# A nanobody against acylphosphatase, one swap at a time

The starting design was a 118-residue nanobody that lay across a helical face of its target, acylphosphatase, with its framework resting against the neighbouring loops.

Target sequence: MGSKNKKLVRAHIRIYGLVQGVFFRSTMRDMAYRLGVTGWVRNLPDGSVEAVIEGPEDKVRELINWAHEGPPLARVERVEVEWEEYKGEFKDFRIRYDWW

Starting nanobody: ELQLVESGGGLVQAGGSLTVSCAASGFTLSEDRMVWSRQAPGKERELVATIGLSGSIDYADTVKGRFTISRDNAKNTLYLQMNSLKPEDTAMYYCARFTLGFPAKTYWGQGTQVTVSG

Predicted structure:
Amino acid sequence: MGSKNKKLVRAHIRIYGLVQGVFFRSTMRDMAYRLGVTGWVRNLPDGSVEAVIEGPEDKVRELINWAHEGPPLARVERVEVEWEEYKGEFKDFRIRYDWW
Amino acid sequence: ELQLVESGGGLVQAGGSLTVSCAASGFTLSEDRMVWSRQAPGKERELVATIGLSGSIDYADTVKGRFTISRDNAKNTLYLQMNSLKPEDTAMYYCARFTLGFPAKTYWGQGTQVTVSG
């Protein structure tokens, strides 16, 4: 179904709440591998989680929907989503540290 | 139908070792992210260790180097080997299954008590 209408998209998201120290990043990477999407995820100093996700629109939206719930013991308060032009920039989905 | 049953808890002296296990039924343990968590009296539940689909493993900083998460796919069982135990490790230990489907769901076990004295 979704593969017949596949559109490649890019989302830049910010996840707020009790979202660090709950294995958010590693769980998100597992979800990304299962869904076949690429990009990265990292913790930010203000306690939020940031990610960039590329892939088929239905799969990217599924990962964003999951991010509203998060892994066990996360308390997600808000997910901000910014859609960007697809670039095909990533080969896999990685956890990033201090990538500035 | 789906069950997670922890066992192997008990009383142990500080510096000692203990392995707790989590028998899974109703699903294949290797197909989901599995987590060990713990809750000490009067504290919030905290995540301790996790193993993902690819076999990737993460630990909380407080247990890194002392605890080892593993799984036995033939027995459909998750393990947490705890070495160099400290009184601060005293807690009810829970395993959890996080489904990687849609919707994502979390299933918790009943817990097994670990008490570290001394």

All structures and effects on binding described here were computed by a prediction model, not measured at the bench. Numbering runs sequentially along each chain and follows no antibody scheme.

In CDR1, the binder's R33 lay against target S26 and T27, hydrogen-bonded to the S26 backbone and formed a salt bridge with target D30. From CDR2, T50 and D58 met target F23, as did framework L47. CDR3 set F98 against target T27, P71 and P72, placed L100 by target D30, M31 and R34, and extended F102 to target E62 and N65. The binder's R45, T106 and W108 covered the target loop at P72 and L73, while its E44 paired with target R75.

Each candidate was made from, and compared with, the best design so far, called the template.

## CDR1 and CDR2 along the target helix

The first candidate carried L53I in CDR2 and was predicted to leave binding essentially unchanged. Leucine only grazed target D30, and isoleucine did the same, so the branching of this side chain probably mattered little. Binder F98 lost its contacts with target T27 and P71 at no evident cost. The starting design remained the template.

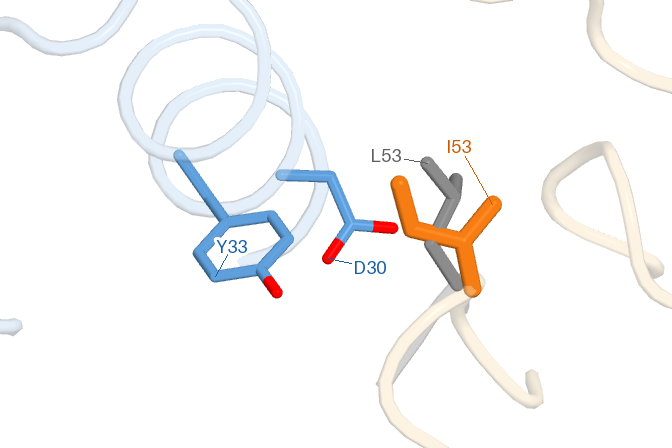
The L53I swap near target D30 and Y33, with the old side chain in gray, the new one in orange and target residues in blue. The close-ups each come from a single predicted structure, whose polar contacts are dashed; a bond that most other predictions lack is treated as absent in the text.

R33Y, in CDR1, was predicted to diminish binding sharply. Arginine had offered a positive charge to target D30 and a hydrogen bond to the backbone of target S26, whereas the tyrosine variant could not be placed reliably. A rigid, neutral ring cannot form that salt bridge, which is a plausible reason.

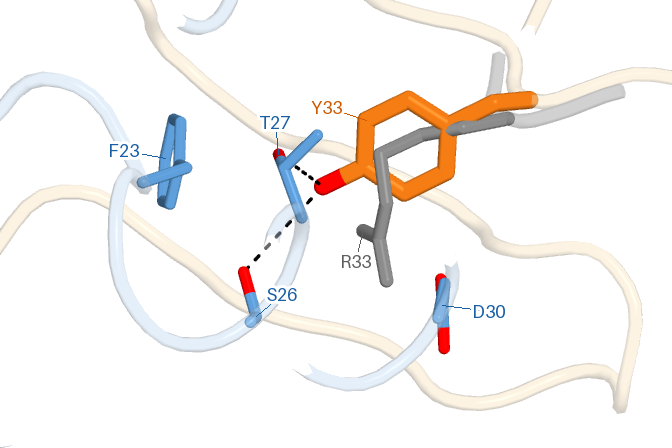
R33Y beside target F23, S26, T27 and D30.

With T50V in CDR2, predicted binding was also greatly diminished. Threonine had rested against target F23, and valine yielded no trustworthy complex. Valine is about the same size and should suit an aromatic neighbour, so the contacts do not explain this result.

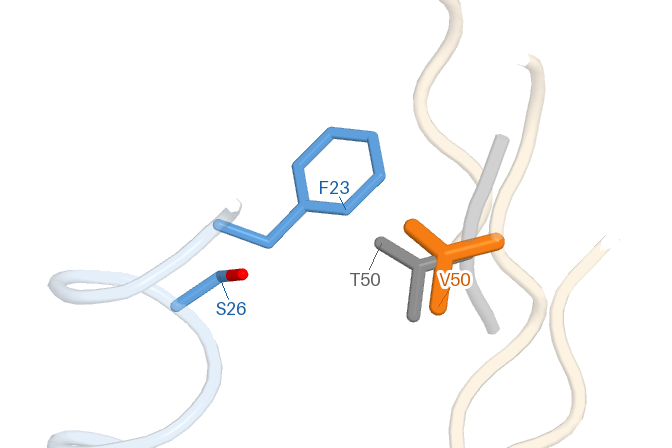
T50V with target F23 and S26.

## CDR3 between the proline loop and the helix

The swap T106Y was predicted to diminish binding severely. The small threonine had sat against target P72, and with tyrosine the nanobody found no well-defined position. Perhaps the stiff pair of target prolines, P71 and P72, left too little room for a large ring.

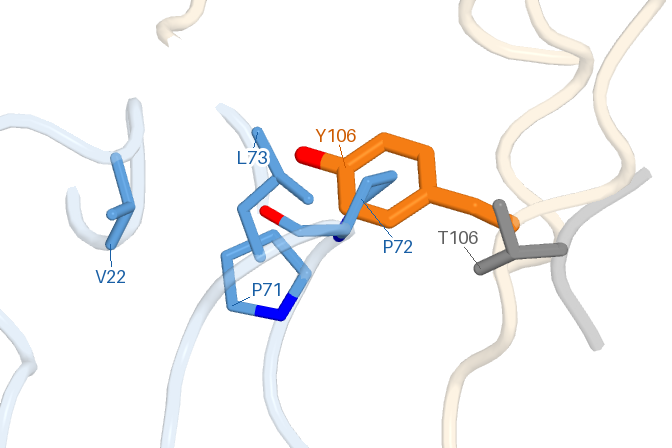
T106Y, laid onto the earlier design's pose, with target V22, P71, P72 and L73.

The next candidate, L100V+G101V, was predicted to boost binding. L100 had touched target D30 and M31 and made a backbone hydrogen bond to target R34, whereas V100 lay against M31 and R34. Binder position 101 stayed peripheral, with glycine brushing target M31 and R34 and valine only R34. Elsewhere, binder E31 gained a backbone hydrogen bond to target R34 and binder L53 settled onto target D30, while binder W108 left target L73.

Branched valines restrict a backbone and may have steadied the loop, though neither swap can be credited alone. Both were carried forward in the new template.

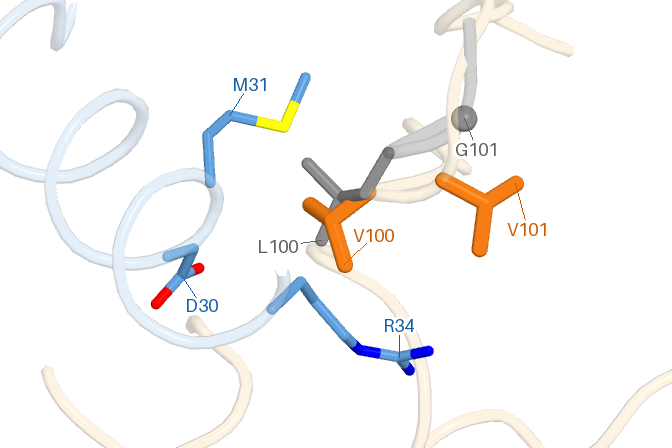
L100V+G101V alongside target D30, M31 and R34.

## Around target D30 and the prolines

G52L+S54R, in CDR2, was predicted to diminish binding greatly. G52 had been just within reach of target D30, S54 had no lasting partner, and the variant gave no dependable structure of the complex. Leucine may have crowded a place that suited glycine, but this candidate alone could not separate the swaps.

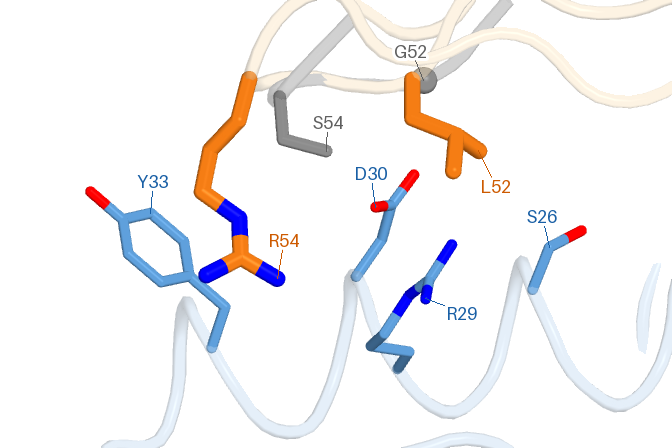
G52L+S54R near target S26, R29, D30 and Y33.

R33Y came up again on the current template, and once more a steep fall in binding was predicted. Here arginine had a hydrogen bond to target T27 in addition to its earlier contacts with S26 and D30. Tyrosine again left the placement uncertain, suggesting that the altered CDR3 could not make up for this polar network.

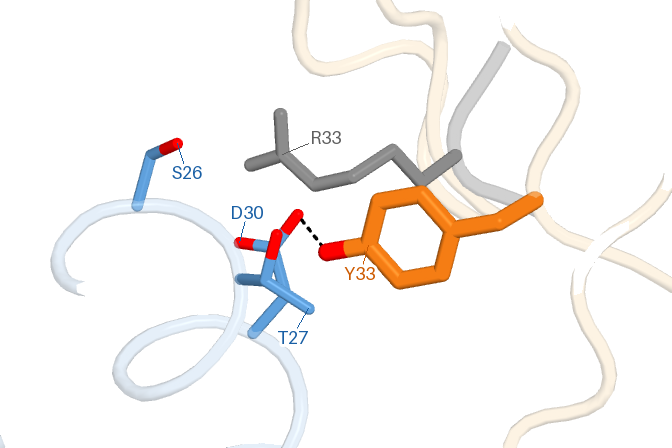
R33Y among target S26, T27 and D30.

In CDR3, F98R was predicted to diminish binding by a wide margin. The phenyl ring had nestled against target T27, P71 and P72, and no convincing arrangement emerged with arginine. Proline rings pair well with nonpolar surfaces, and burying a charge among them was probably costly.

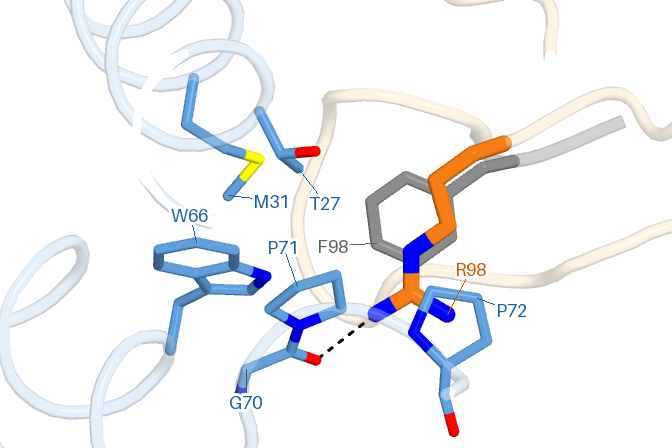
F98R with target T27, M31, W66, G70, P71 and P72.

For V100I+T106V, the prediction was again much diminished binding. V100 had contacted target M31 and R34, and T106 target P72, but the variant's contacts could not be read with confidence. Both swaps are chemically mild, and the old contacts do not reveal which mattered or why.

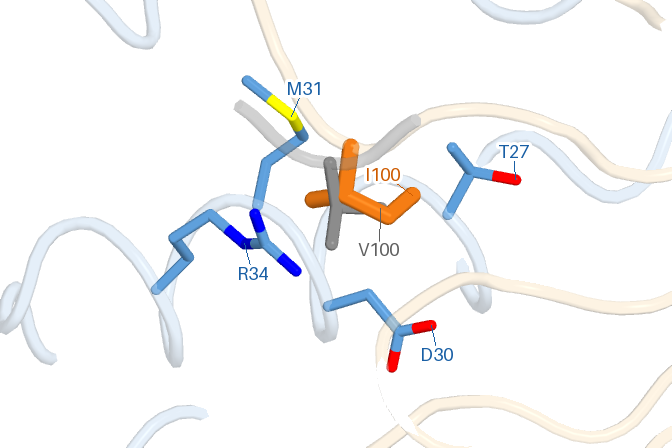
V100I next to target T27, D30, M31 and R34.

Combining swaps in CDR1 and CDR2, R33H+S54K was predicted to diminish binding heavily. No reliable complex was obtained. Histidine is shorter than arginine and mostly neutral, so losing the salt bridge to target D30 is a reasonable suspicion. Binder S54 had no stable contact to lose, although a contribution from lysine cannot be excluded.

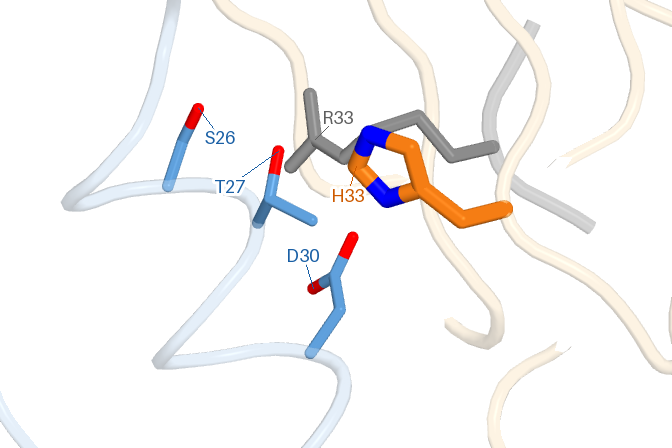
R33H facing target S26, T27 and D30.

## The helix face from target S26 to R34

S54R on its own was predicted to boost binding. Where serine had made no consistent contact, arginine reached the ring of target Y33, and binder R33 also packed against target D30. Arginine's flat guanidinium group and long stem suit an aromatic surface, which apparently outweighed the nearby positive charge of target R29. S54R joined the template, and in hindsight it pointed to G52L as the likely problem in the earlier pair.

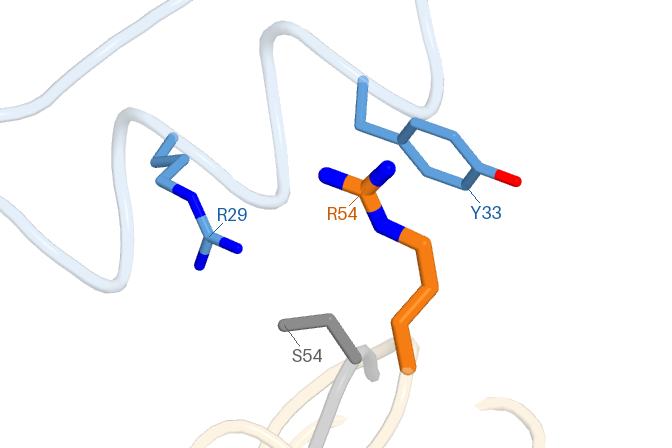
S54R beside target R29 and Y33.

Predicted binding was strongly diminished by R33I. Isoleucine still touched target D30, but the salt bridge was gone, along with the hydrogen bonds and packing at target S26 and T27. Binder E31 also lost its backbone hydrogen bond to target R34. New contacts from binder R45 to target L73 and from binder F102 to target M31 and L35 did not compensate. Nonpolar contact alone seemed a poor substitute for arginine's charge and hydrogen bonds.

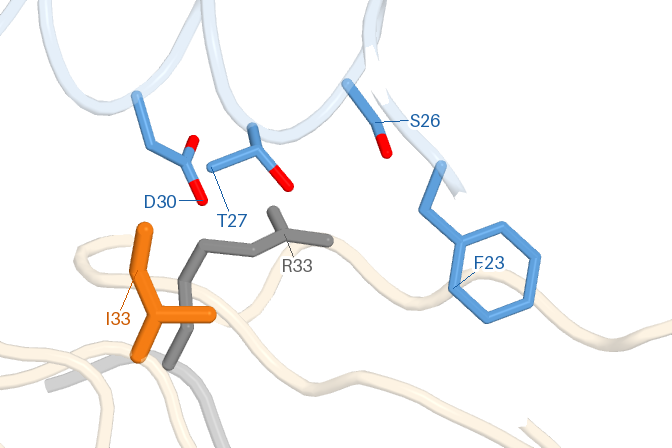
R33I with target F23, S26, T27 and D30.

The charge reversal R54D was predicted to diminish binding. It removed the repulsion with target R29, but aspartate gave up the contact with target Y33 and sat near another like charge, target D30. Binder R33 also stopped packing against D30. A short acid appeared ill suited here, even though binder R45 and W108 regained target L73.

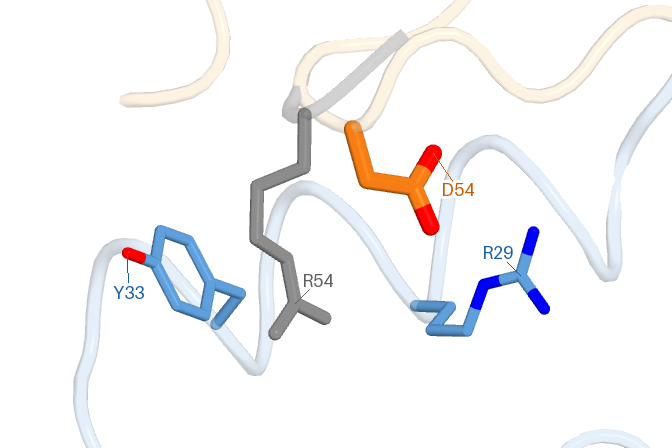
R54D near target R29 and Y33.

## The CDR3 contact patch and the CDR2 rim

F98M+V101Y made no appreciable difference to predicted binding. Methionine kept the ring's contacts with target T27, P71 and P72, as a flexible nonpolar side chain might. V101 had only skimmed target M31 and R34, and tyrosine found no regular partner. Neither swap was kept.

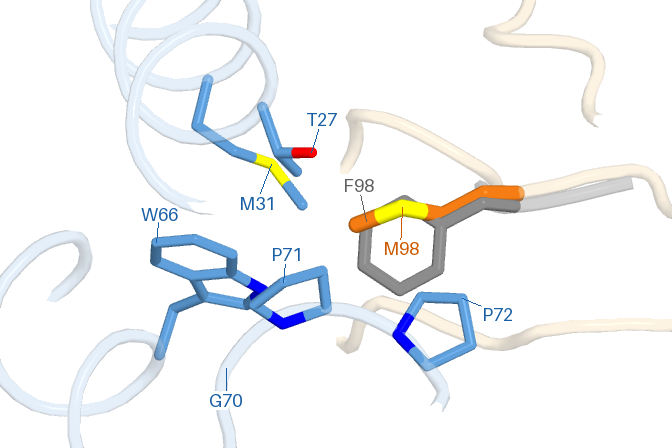
F98M among target T27, M31, W66, G70, P71 and P72.

Back in CDR2, R54Y was predicted to diminish binding. Tyrosine still lay against target Y33 and avoided the like charge of target R29, but binder R33 lost a hydrogen bond to target S26. Touching Y33 was evidently not enough, and arginine's flexibility may have let it do so without disturbing the neighbouring loop.

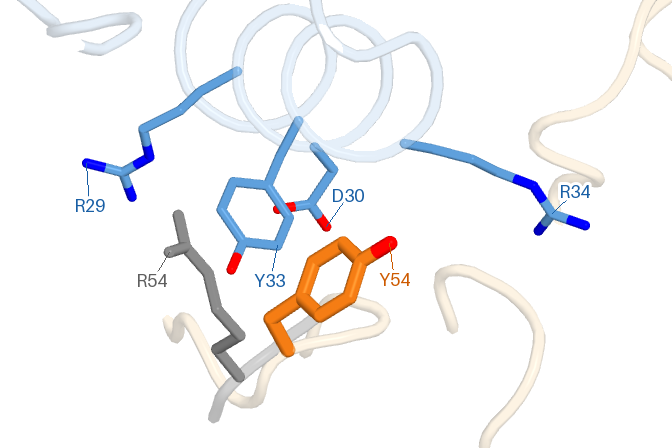
R54Y with target R29, D30, Y33 and R34.

F98Y, which added a hydroxyl to the ring, was predicted to boost binding. Tyrosine retained the packing against target T27, P71 and P72 and formed a hydrogen bond to target W66. Binder F102 traded target N65 for M31 and L35, and binder R45 picked up target L73. The likely advantage was a polar bond gained without sacrificing the nonpolar fit, and this candidate became the template.

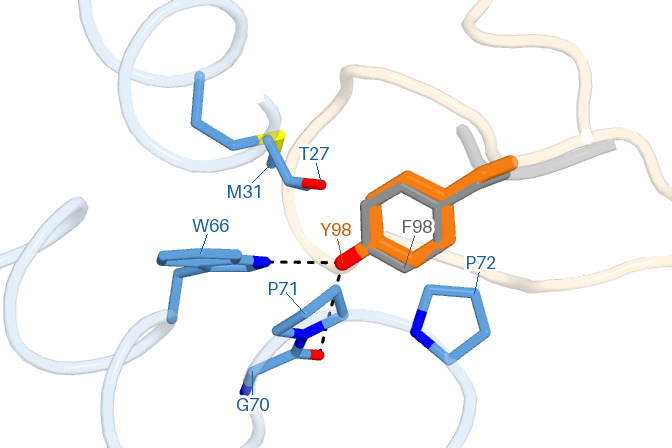
F98Y alongside target T27, M31, W66, G70, P71 and P72.

After V100A, binding was predicted to stay about level. In this template, valine contacted target D30, M31 and R34 and made a backbone hydrogen bond to R34. Alanine kept only the bond and the packing at R34, and binder R33 lost its packing against target S26. The extra bulk of valine seemed to contribute little, but the template retained it.

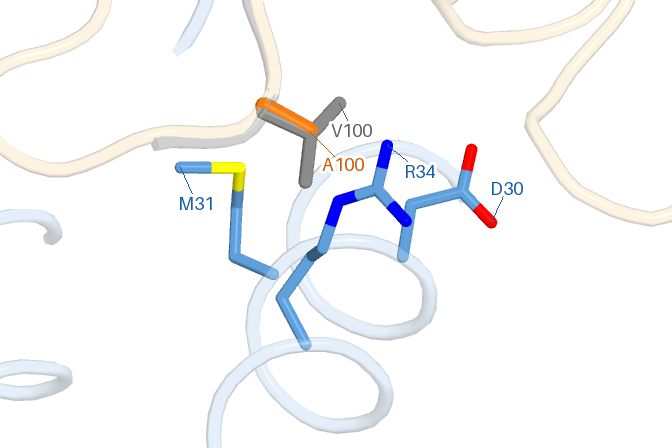
V100A next to target D30, M31 and R34.

## The whole interface

The best design in the series carried S54R+F98Y+L100V+G101V. Together these swaps were predicted to boost binding greatly over the start, and the interface was modelled with confidence.

Final nanobody: ELQLVESGGGLVQAGGSLTVSCAASGFTLSEDRMVWSRQAPGKERELVATIGLRGSIDYADTVKGRFTISRDNAKNTLYLQMNSLKPEDTAMYYCARYTVVFPAKTYWGQGTQVTVSG

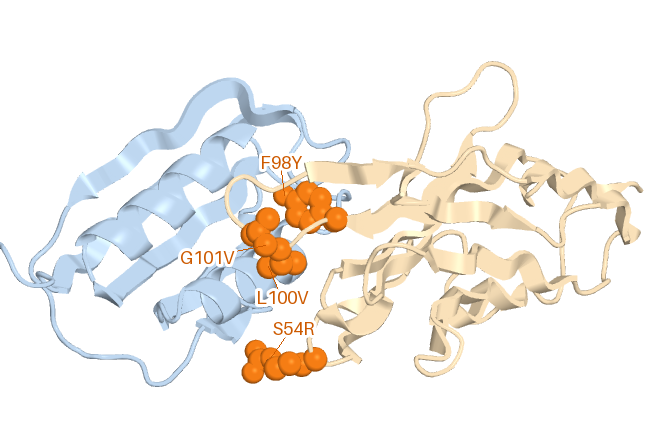
The whole final complex, with the target in pale blue, the binder in pale orange and the side chains that differ from the start as orange spheres.

Against this target, the predictions most consistently favored arginine at binder position 33, where it paired with target D30 and hydrogen-bonded to target S26 and T27. At binder position 98 they favored a sizeable uncharged side chain against the target prolines, preferably tyrosine, which also bonded to target W66. At binder position 54, arginine against target Y33 was preferred to serine, aspartate or tyrosine.

The predictions also favored valines at binder positions 100 and 101 as a pair, although alanine served about as well at 100, where the backbone engaged target R34. Around this core, binder L47, T50 and D58 covered target F23, binder T106 and W108 covered target P72, and binder F102 lay against target M31, L35, E62 and W66. Of these, only the threonines were varied, and both were best left in place.

The changes to avoid, as far as the predictions went, were replacing binder R33, putting a positive charge at 98, and introducing valine at 50, tyrosine at 106 or, probably, leucine at 52.